Mutations in a nanobody designed against a RelE/ParE toxin

The target was a type II toxin-antitoxin system RelE/ParE family toxin from Bacteroidota.

Target sequence: MKRYTVVVSQTAERELSKLPARTVERIINVLKSLEQNPRPVSCRKLKGYKNLWRFRIGDYRVIYSIDDIILLVDVREAGHRKDIYNKL

Starting nanobody, numbered sequentially along the chain: QVQLQESGGGLVQAGGSLRLSCAASGRTDDIIIMGWFRQAPGKEREFVAAIVLESGNTKYVDSVKGRFTISRDNSKNTVYLEMNSLKPEDTAVYYCGAIDSGYLQSNLLESVAYWGQGTQVTVSS

Here is the predicted structure of the unmutated complex.
């Protein structure tokens, strides 16, 4: 039984603090589920990047990296879909 | 700012053992992985071993599996590399590296944000 460690960057923490509370609750629930499955149905691998994935909650996106050997999910960014990709 | 200080290098005969230490100080709250890398003369720096500080999960380059063990002591912000059955081809400067959250890439070497000064390991035949 594989269990990933999910860590959230300072950048992602700051971005989450700017989002509506209901959206943050939904994002946190998905982040907890990444411990068991880092590639949920709603996720996509970002084209043009070696190791960036995203999931979405409504108009919001969370971008993260995965290492399947050390079992680590590194949450890098979170924000509205219109803004999130400008930071990449 | 994070500072990394390696220790424990030296000269050892083939078949021998050494234990390297790397202590992290400064703003260490965001470090998620620490590891060991090595650079032999005339060669590029290569990944040796890494450990996820929170979980203890580890990764090794194939050439050291079964001979080297990485471990951590989170109360001291320190990681160790126990090197057994050393071979002349293990001769290199060994560097401690640390990876911050938000910077994990597909290649651990490219993910490192902070480096130590290095400690020399020389394995004689």
């Amino acid at each position: 039984m594989k269990r990933y460690t999910v860590v959230v960057s300072q950048t992602a923490e700051r971005e989450l603090s700017k989002l509506p509370a209901r959206t943050v609750e939904r994002i946190i629930n998905v982040l907890k589920s990444l411990e068991q499955n880092p590639r949920p149905v709603s996720c996509r691998k970002l084209k043009g990047y070696k190791n960036l994935w995203r999931f979405r909650i409504g108009d919001y996106r969370v971008i993260y990296s995965i290492d399947d050997i050390i079992l680590l999910v590194d949450v890098r960014e979170a924000g509205h879909r219109k803004d999130i990709y400008n930071k990449l | 700012q994070v500072q990394l200080q390696e220790s424990g290098g030296g000269l050892v005969q083939a078949g021998g053992s050494l234990r390297l230490s790397c202590a992290a100080s400064g703003r260490t709250d965001d470090i998620i992985i620490m590891g060991w890398f090595r650079q032999a003369p005339g060669k590029e720096r290569e990944f040796v071993a890494a450990i996820v500080l929170e979980s203890g999960n580890t990764k090794y380059v194939d050439s050291v599996k079964g001979r080297f063990t990485i471990s951590r002591d989170n109360s001291k912000n320190t990681v160790y590399l126990e090197m057994n059955s050393l071979k002349p081809e293990d001769t290199a400067v060994y560097y401690c590296g640390a990876i911050d959250s938000g910077y994990l890439q597909s290649n651990l070497l490219e993910s490192v944000a902070y480096w130590g000064q290095g400690t020399q390991v020389t394995v004689s035949s």

All structures and binding outcomes here were predicted by computation, not measured.

Round 1 tested Glu54Ser/Ser101His in the nanobody. Glu54, in CDR2, had rested against target Thr5, and Ser101, in CDR3, against target Ser9. What the pair did was reduce predicted binding. No reliable complex emerged, and the effect of shortening one side chain could not be separated from that of enlarging the other.

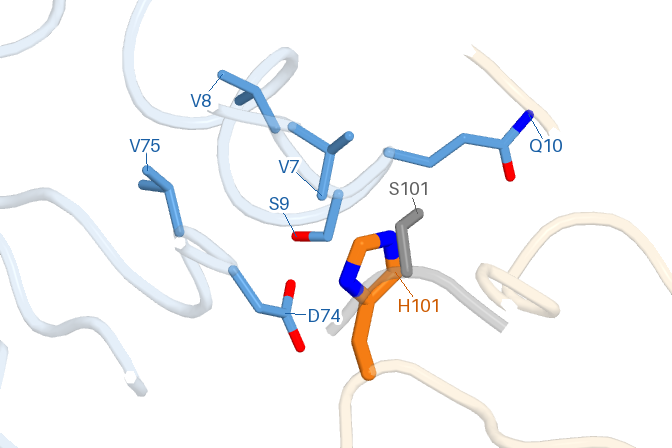
Ser101His near target Ser9, Gln10 and Asp74, with the old side chain gray, the new one orange and target residues blue. Each close-up shows one of several predicted models, with close polar atoms joined by dashes; the discussion ignores those that don't recur across predictions.

Round 2 combined Ser55Ala/Leu104Ser. Ser55, in CDR2, had grazed target Thr5 and Ile70. Leu104, in CDR3, had packed against target Ser65 and Asp74, its backbone hydrogen-bonding to both and to Arg76. With these mutations in place, predicted binding was weaker than for the starting design. The pose was uncertain; lost leucine packing was a plausible cause, though it was not tested alone.

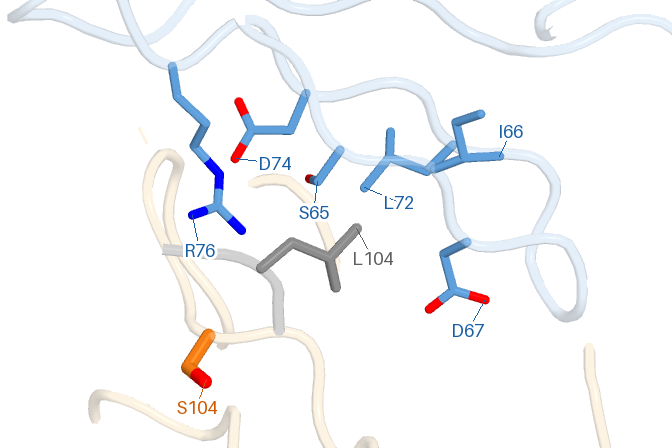
Leu104Ser among target Ser65, Leu72, Asp74 and Arg76.

Round 3 introduced Gly102Pro in CDR3, where the glycine backbone had hydrogen-bonded to target Asp74 and Arg76. Modeling suggested that the binder lost affinity. It could not be placed with confidence. Proline restricts the backbone and lacks an amide hydrogen, so it may have disrupted a geometry that glycine allowed.

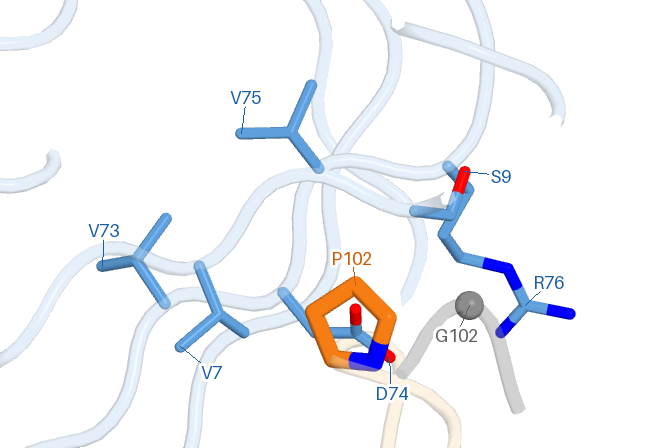
Gly102Pro laid onto the earlier pose, beside target Asp74 and Arg76.

Round 4 tried Lys59Tyr in CDR2, where lysine had lain along target Ile69 and Ile70. Versus the best design so far, this variant was predicted to be the weaker binder. Its contacts were unresolved, but a rigid ring perhaps fitted this hydrophobic loop less easily than lysine's flexible chain.

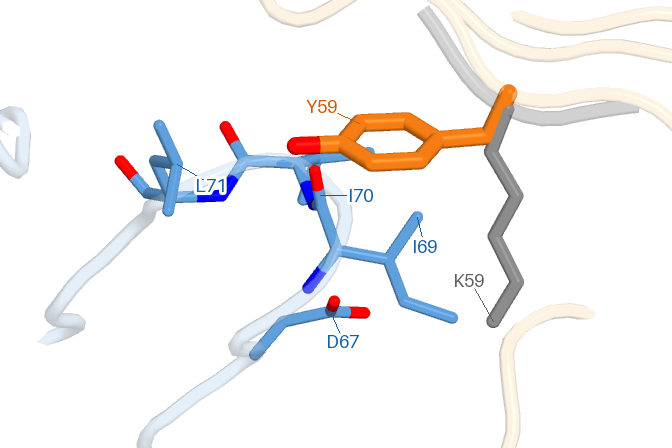
Lys59Tyr superimposed on the earlier pose, near target Ile69 and Ile70.

Round 5 made Ser101Gly, removing the side chain from the residue that met target Ser9. After this mutation, computed affinity was lower. No dependable pose was found. Glycine may have given up a small packing surface or loosened the loop just ahead of its hydrogen-bonding stretch.

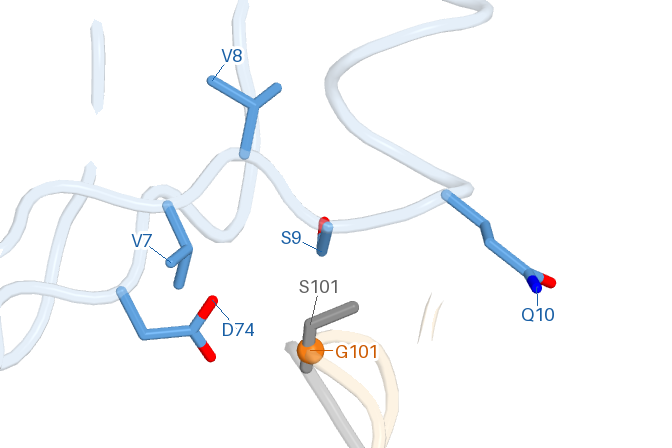
Ser101Gly beside target Val8, Ser9 and Gln10.

Round 6 placed Ser55Asp at a position in faint contact with target Thr5 and Ile70. Its predicted effect was to reduce binding. The model settled on no clear arrangement, although a carboxylate could have been costly to desolvate near the target's isoleucine.

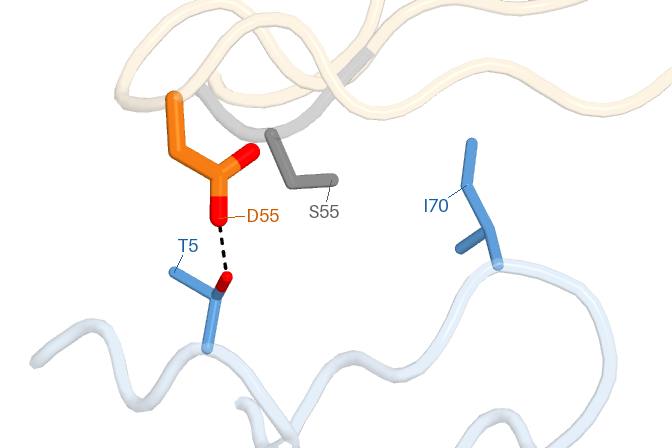
Ser55Asp with target Thr5 and Ile70.

Round 7 examined Leu108Asn in CDR3, where leucine had only brushed target Asp67. With asparagine in place, modeled binding was weaker than for the best design so far. The binding mode was uncertain, and so marginal a contact did not explain the loss.

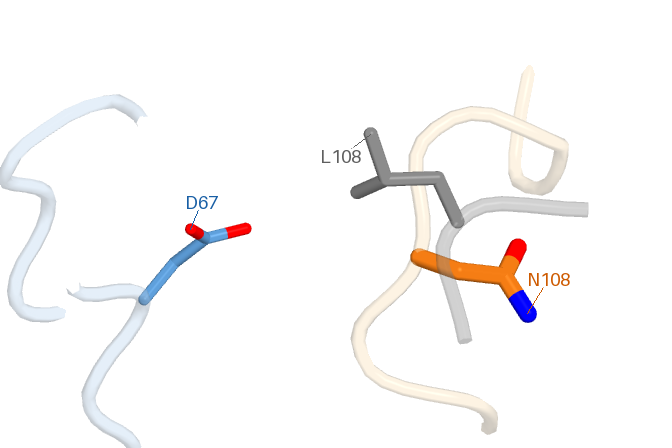
Leu108Asn near target Asp67.

Round 8 tested Gly102Arg, again replacing the glycine whose backbone bonded to target Asp74 and Arg76. The calculations indicated a loss of affinity. No credible pose supported a salt bridge to target Asp74. As with proline, the likeliest reading was that the site needed glycine's small size or backbone freedom.

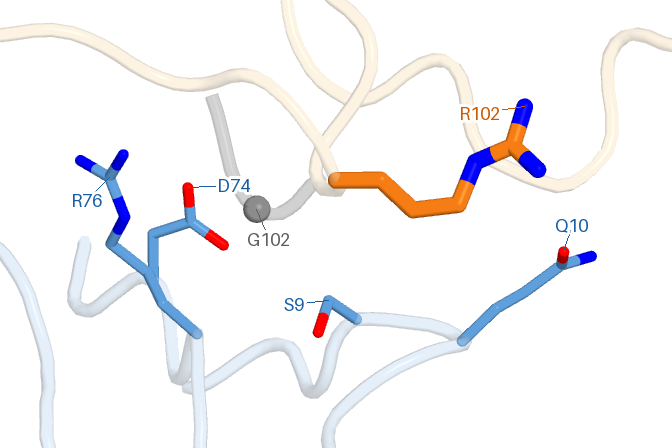
Gly102Arg laid onto the earlier pose, near target Gln10, Asp74 and Arg76.

Round 9 introduced Ser101Ala at the contact with target Ser9. Versus the best design so far, this variant was predicted to be the stronger binder, and it was carried forward. Ala101 still packed against target Ser9. Given the glycine result, a small side chain seemed useful here and the hydroxyl dispensable, perhaps because it was costly to bury.

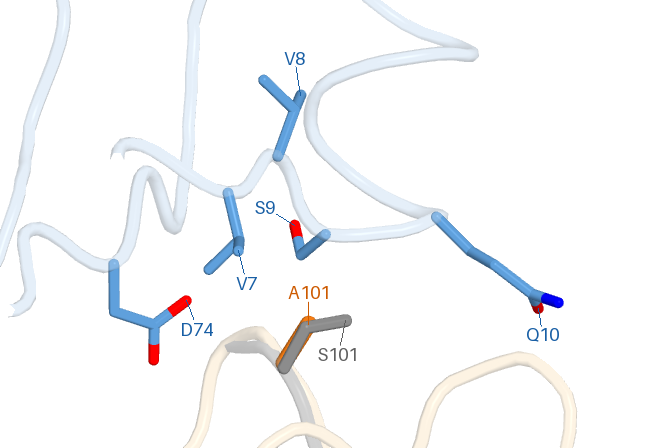
Ser101Ala beside target Val8, Ser9 and Gln10.

Round 10 made Ile32His/Ile33Met in CDR1. Ile32 had packed against target Val7 and Leu72, and Ile33 against target Ile70 and Leu72. After these mutations, predicted affinity was far lower than for the Ser101Ala design. The complex was poorly defined. A polar ring and a more flexible chain probably matched this aliphatic patch less well, though either could have been responsible.

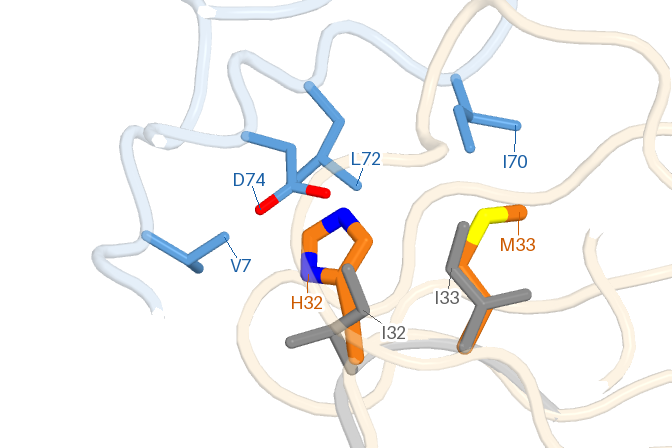
Ile32His/Ile33Met overlaid on the earlier pose, against target Val7, Ile70 and Leu72.

Round 11 tried Gln105Gly in CDR3, where glutamine had made glancing contact with target Asn51. What the mutation did was sharply reduce predicted binding. No trustworthy pose remained. The old contact could hardly account for this, but glycine may have loosened the neighboring hydrogen-bonded backbone.

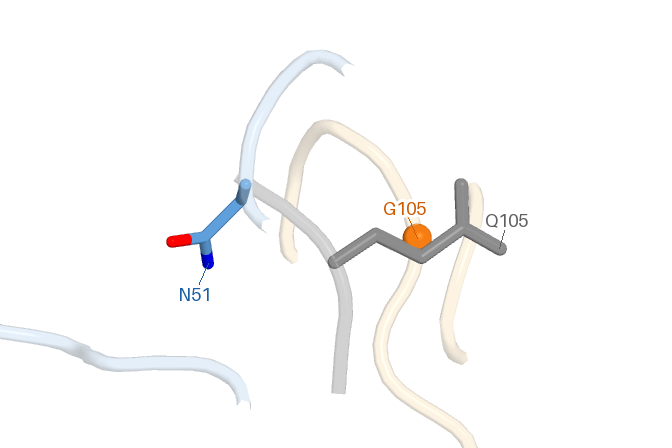
Gln105Gly laid onto the earlier pose, near target Asn51.

Round 12 paired Ile33Leu/Leu108Arg. Ile33 had sat against target Ile70 and Leu72, while Leu108 had just reached target Asp67. With both in place, computed binding was far weaker than for the best design so far. The new contacts could not be assigned. Altered branching at binder position 33, lost hydrophobicity at 108, or both may have mattered.

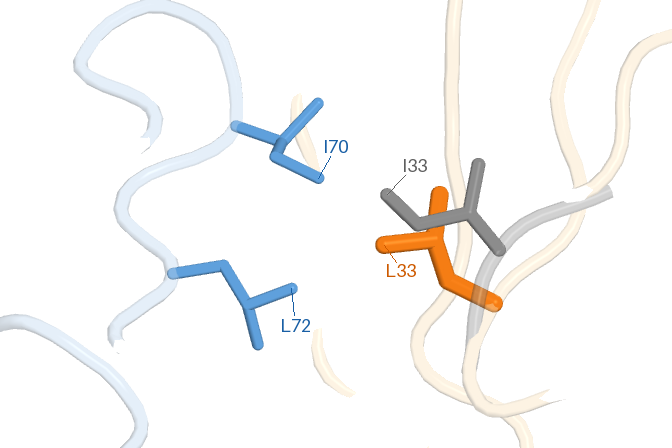
Ile33Leu against target Ile70 and Leu72.

Round 13 tested Gly102His/Ser106Thr in CDR3. Gly102 had supplied backbone hydrogen bonds to target Asp74 and Arg76, and Ser106 had skimmed target Lys50 and Asn51. Modeling suggested a large loss of affinity. It offered no convincing complex. The earlier glycine replacements made histidine the likelier cause, without excluding threonine.

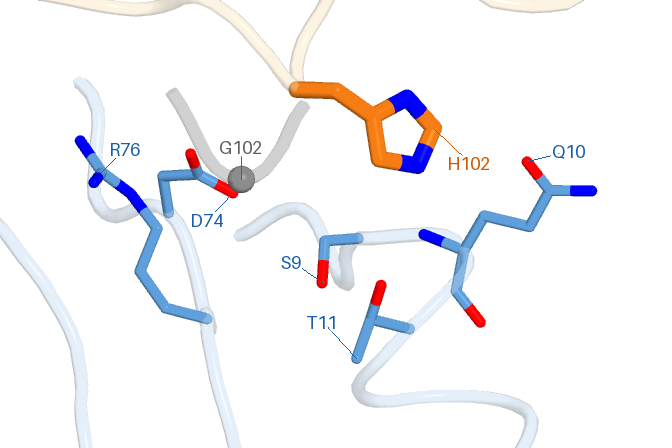
Gly102His among target Ser9, Gln10, Asp74 and Arg76.

Round 14 made Leu108Thr at the fringe contact with target Asp67. Versus the best design so far, this variant was expected to be much the weaker binder. Its placement was unreliable. Since every more polar replacement had accompanied a loss, leucine may have supported the CDR3 conformation through packing within the nanobody.

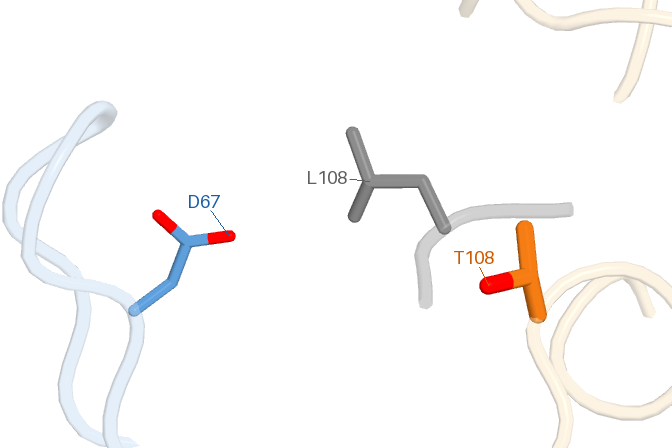
Leu108Thr superimposed on the earlier pose, near target Asp67.

Round 15 introduced Asp30Asn in CDR1, where aspartate had both packed against and hydrogen-bonded to target Gln10. After this mutation, predicted affinity was higher, and it was kept alongside Ser101Ala. Asn30 retained the packing but lost the hydrogen bond. The contacts alone did not explain the gain; a neutral amide may have been cheaper to desolvate than a carboxylate.

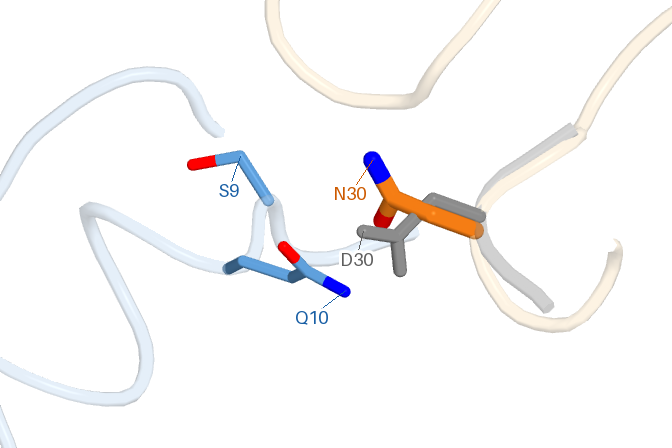
Asp30Asn beside target Ser9 and Gln10.

Round 16 combined Ile32Val/Thr58Phe. Ile32 had spanned target Val7 and Leu72, while Thr58, in CDR2, had lightly touched target Ile69 and Ile70. The pair left predicted binding about as it was and was not kept. Val32 packed only against target Val7, and Phe58 remained peripheral. Binder Leu104 gained packing against target Ser65 and lost it against Leu72. These changes may have been minor or may have offset one another.

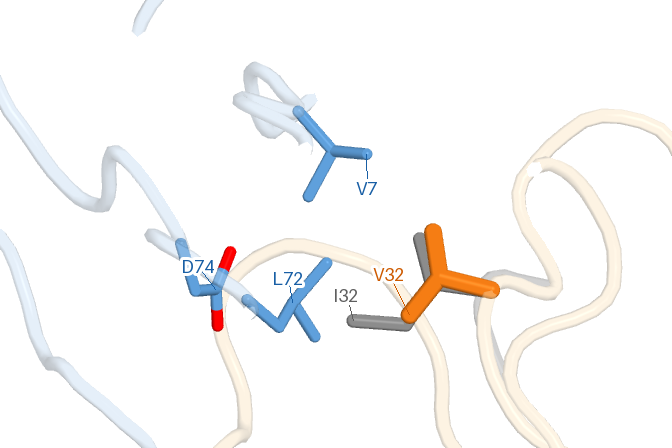
Ile32Val with target Val7, Leu72 and Asp74.

Round 17 tried Ser55Gly/Asn57Ile in CDR2. Ser55 had scarcely met target Thr5, whereas Asn57 had packed against target Ile70 and hydrogen-bonded to its backbone. With these mutations in place, modeled binding was far weaker than for the best design so far. No clear pose emerged. Isoleucine's side chain cannot hydrogen-bond, a plausible cause, although added flexibility from glycine could have contributed.

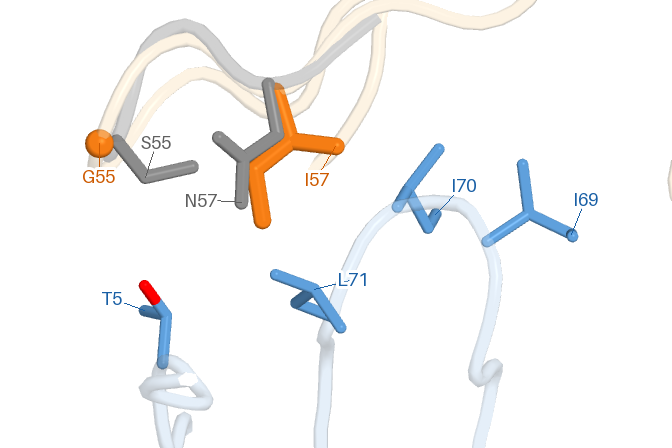
Ser55Gly/Asn57Ile laid onto the earlier pose, near target Thr5, Ile69 and Ile70.

Round 18 tested Glu54Lys/Asp100Leu. Glu54 had rested on target Thr5, and Asp100, in CDR3, had grazed target Asp74. Modeling suggested that the binder gained affinity, and both mutations were kept. Lys54 still packed against target Thr5, and Leu100 stayed in slight contact with target Asp74, so the contacts offered no explanation. Removing negative charge may have eased repulsion from that aspartate, but neither mutation was tested alone.

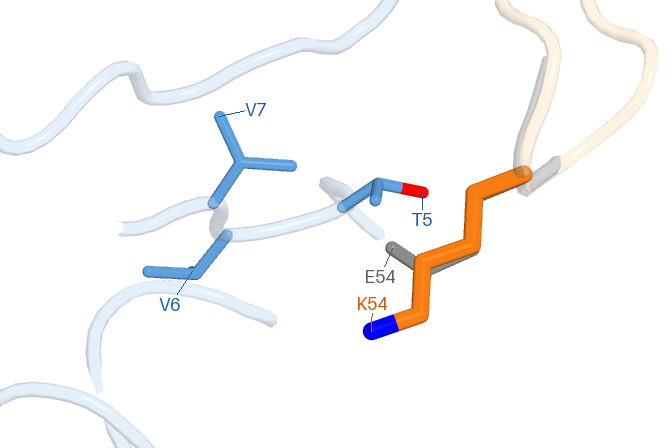
Glu54Lys beside target Thr5, Val6 and Val7.

The best design overall carried Asp30Asn/Glu54Lys/Asp100Leu/Ser101Ala. Its predicted binding was far better than that of the starting nanobody, and its interface was modeled with confidence.

Final sequence: QVQLQESGGGLVQAGGSLRLSCAASGRTDNIIIMGWFRQAPGKEREFVAAIVLKSGNTKYVDSVKGRFTISRDNSKNTVYLEMNSLKPEDTAVYYCGAILAGYLQSNLLESVAYWGQGTQVTVSS

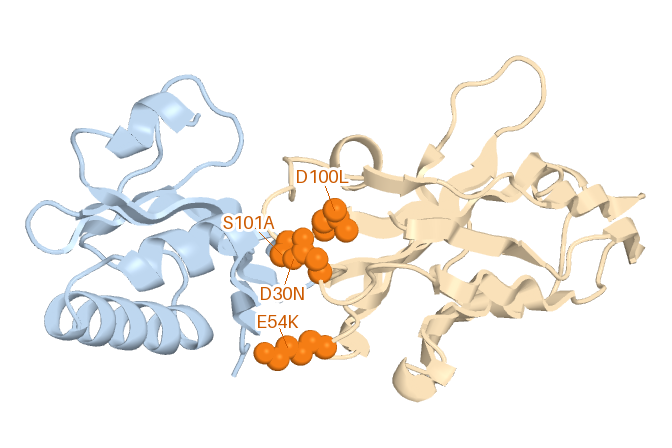
The whole final complex, with the target pale blue, the binder pale orange and the side chains that differ from the start as orange spheres.

The predictions favored a binder whose CDR3 backbone, at Gly102, Tyr103 and Leu104, hydrogen-bonded to the target surface formed by Ser65, Asp74 and Arg76. They preferred glycine at binder position 102 and alanine at 101, against target Ser9. The aliphatic Ile32 and Ile33 of CDR1 covered target Val7, Ile70 and Leu72. In CDR2, Val52 and the hydrogen-bonding amide of Asn57 held target Ile70, while the flexible Lys59 lay against target Ile69.

They also favored a less acidic binder, with neutral Asn30 against target Gln10 and with Lys54 and Leu100 as a pair. Binder changes to avoid were proline or bulky residues at 102, glycine at 101 or 105, aspartate at 55, tyrosine at 59 and polar residues at 108. Replacements of Ile33, Asn57 and Leu104 were disfavored too, though tested only alongside other mutations. Even residues that hardly touched the target could matter greatly to predicted binding.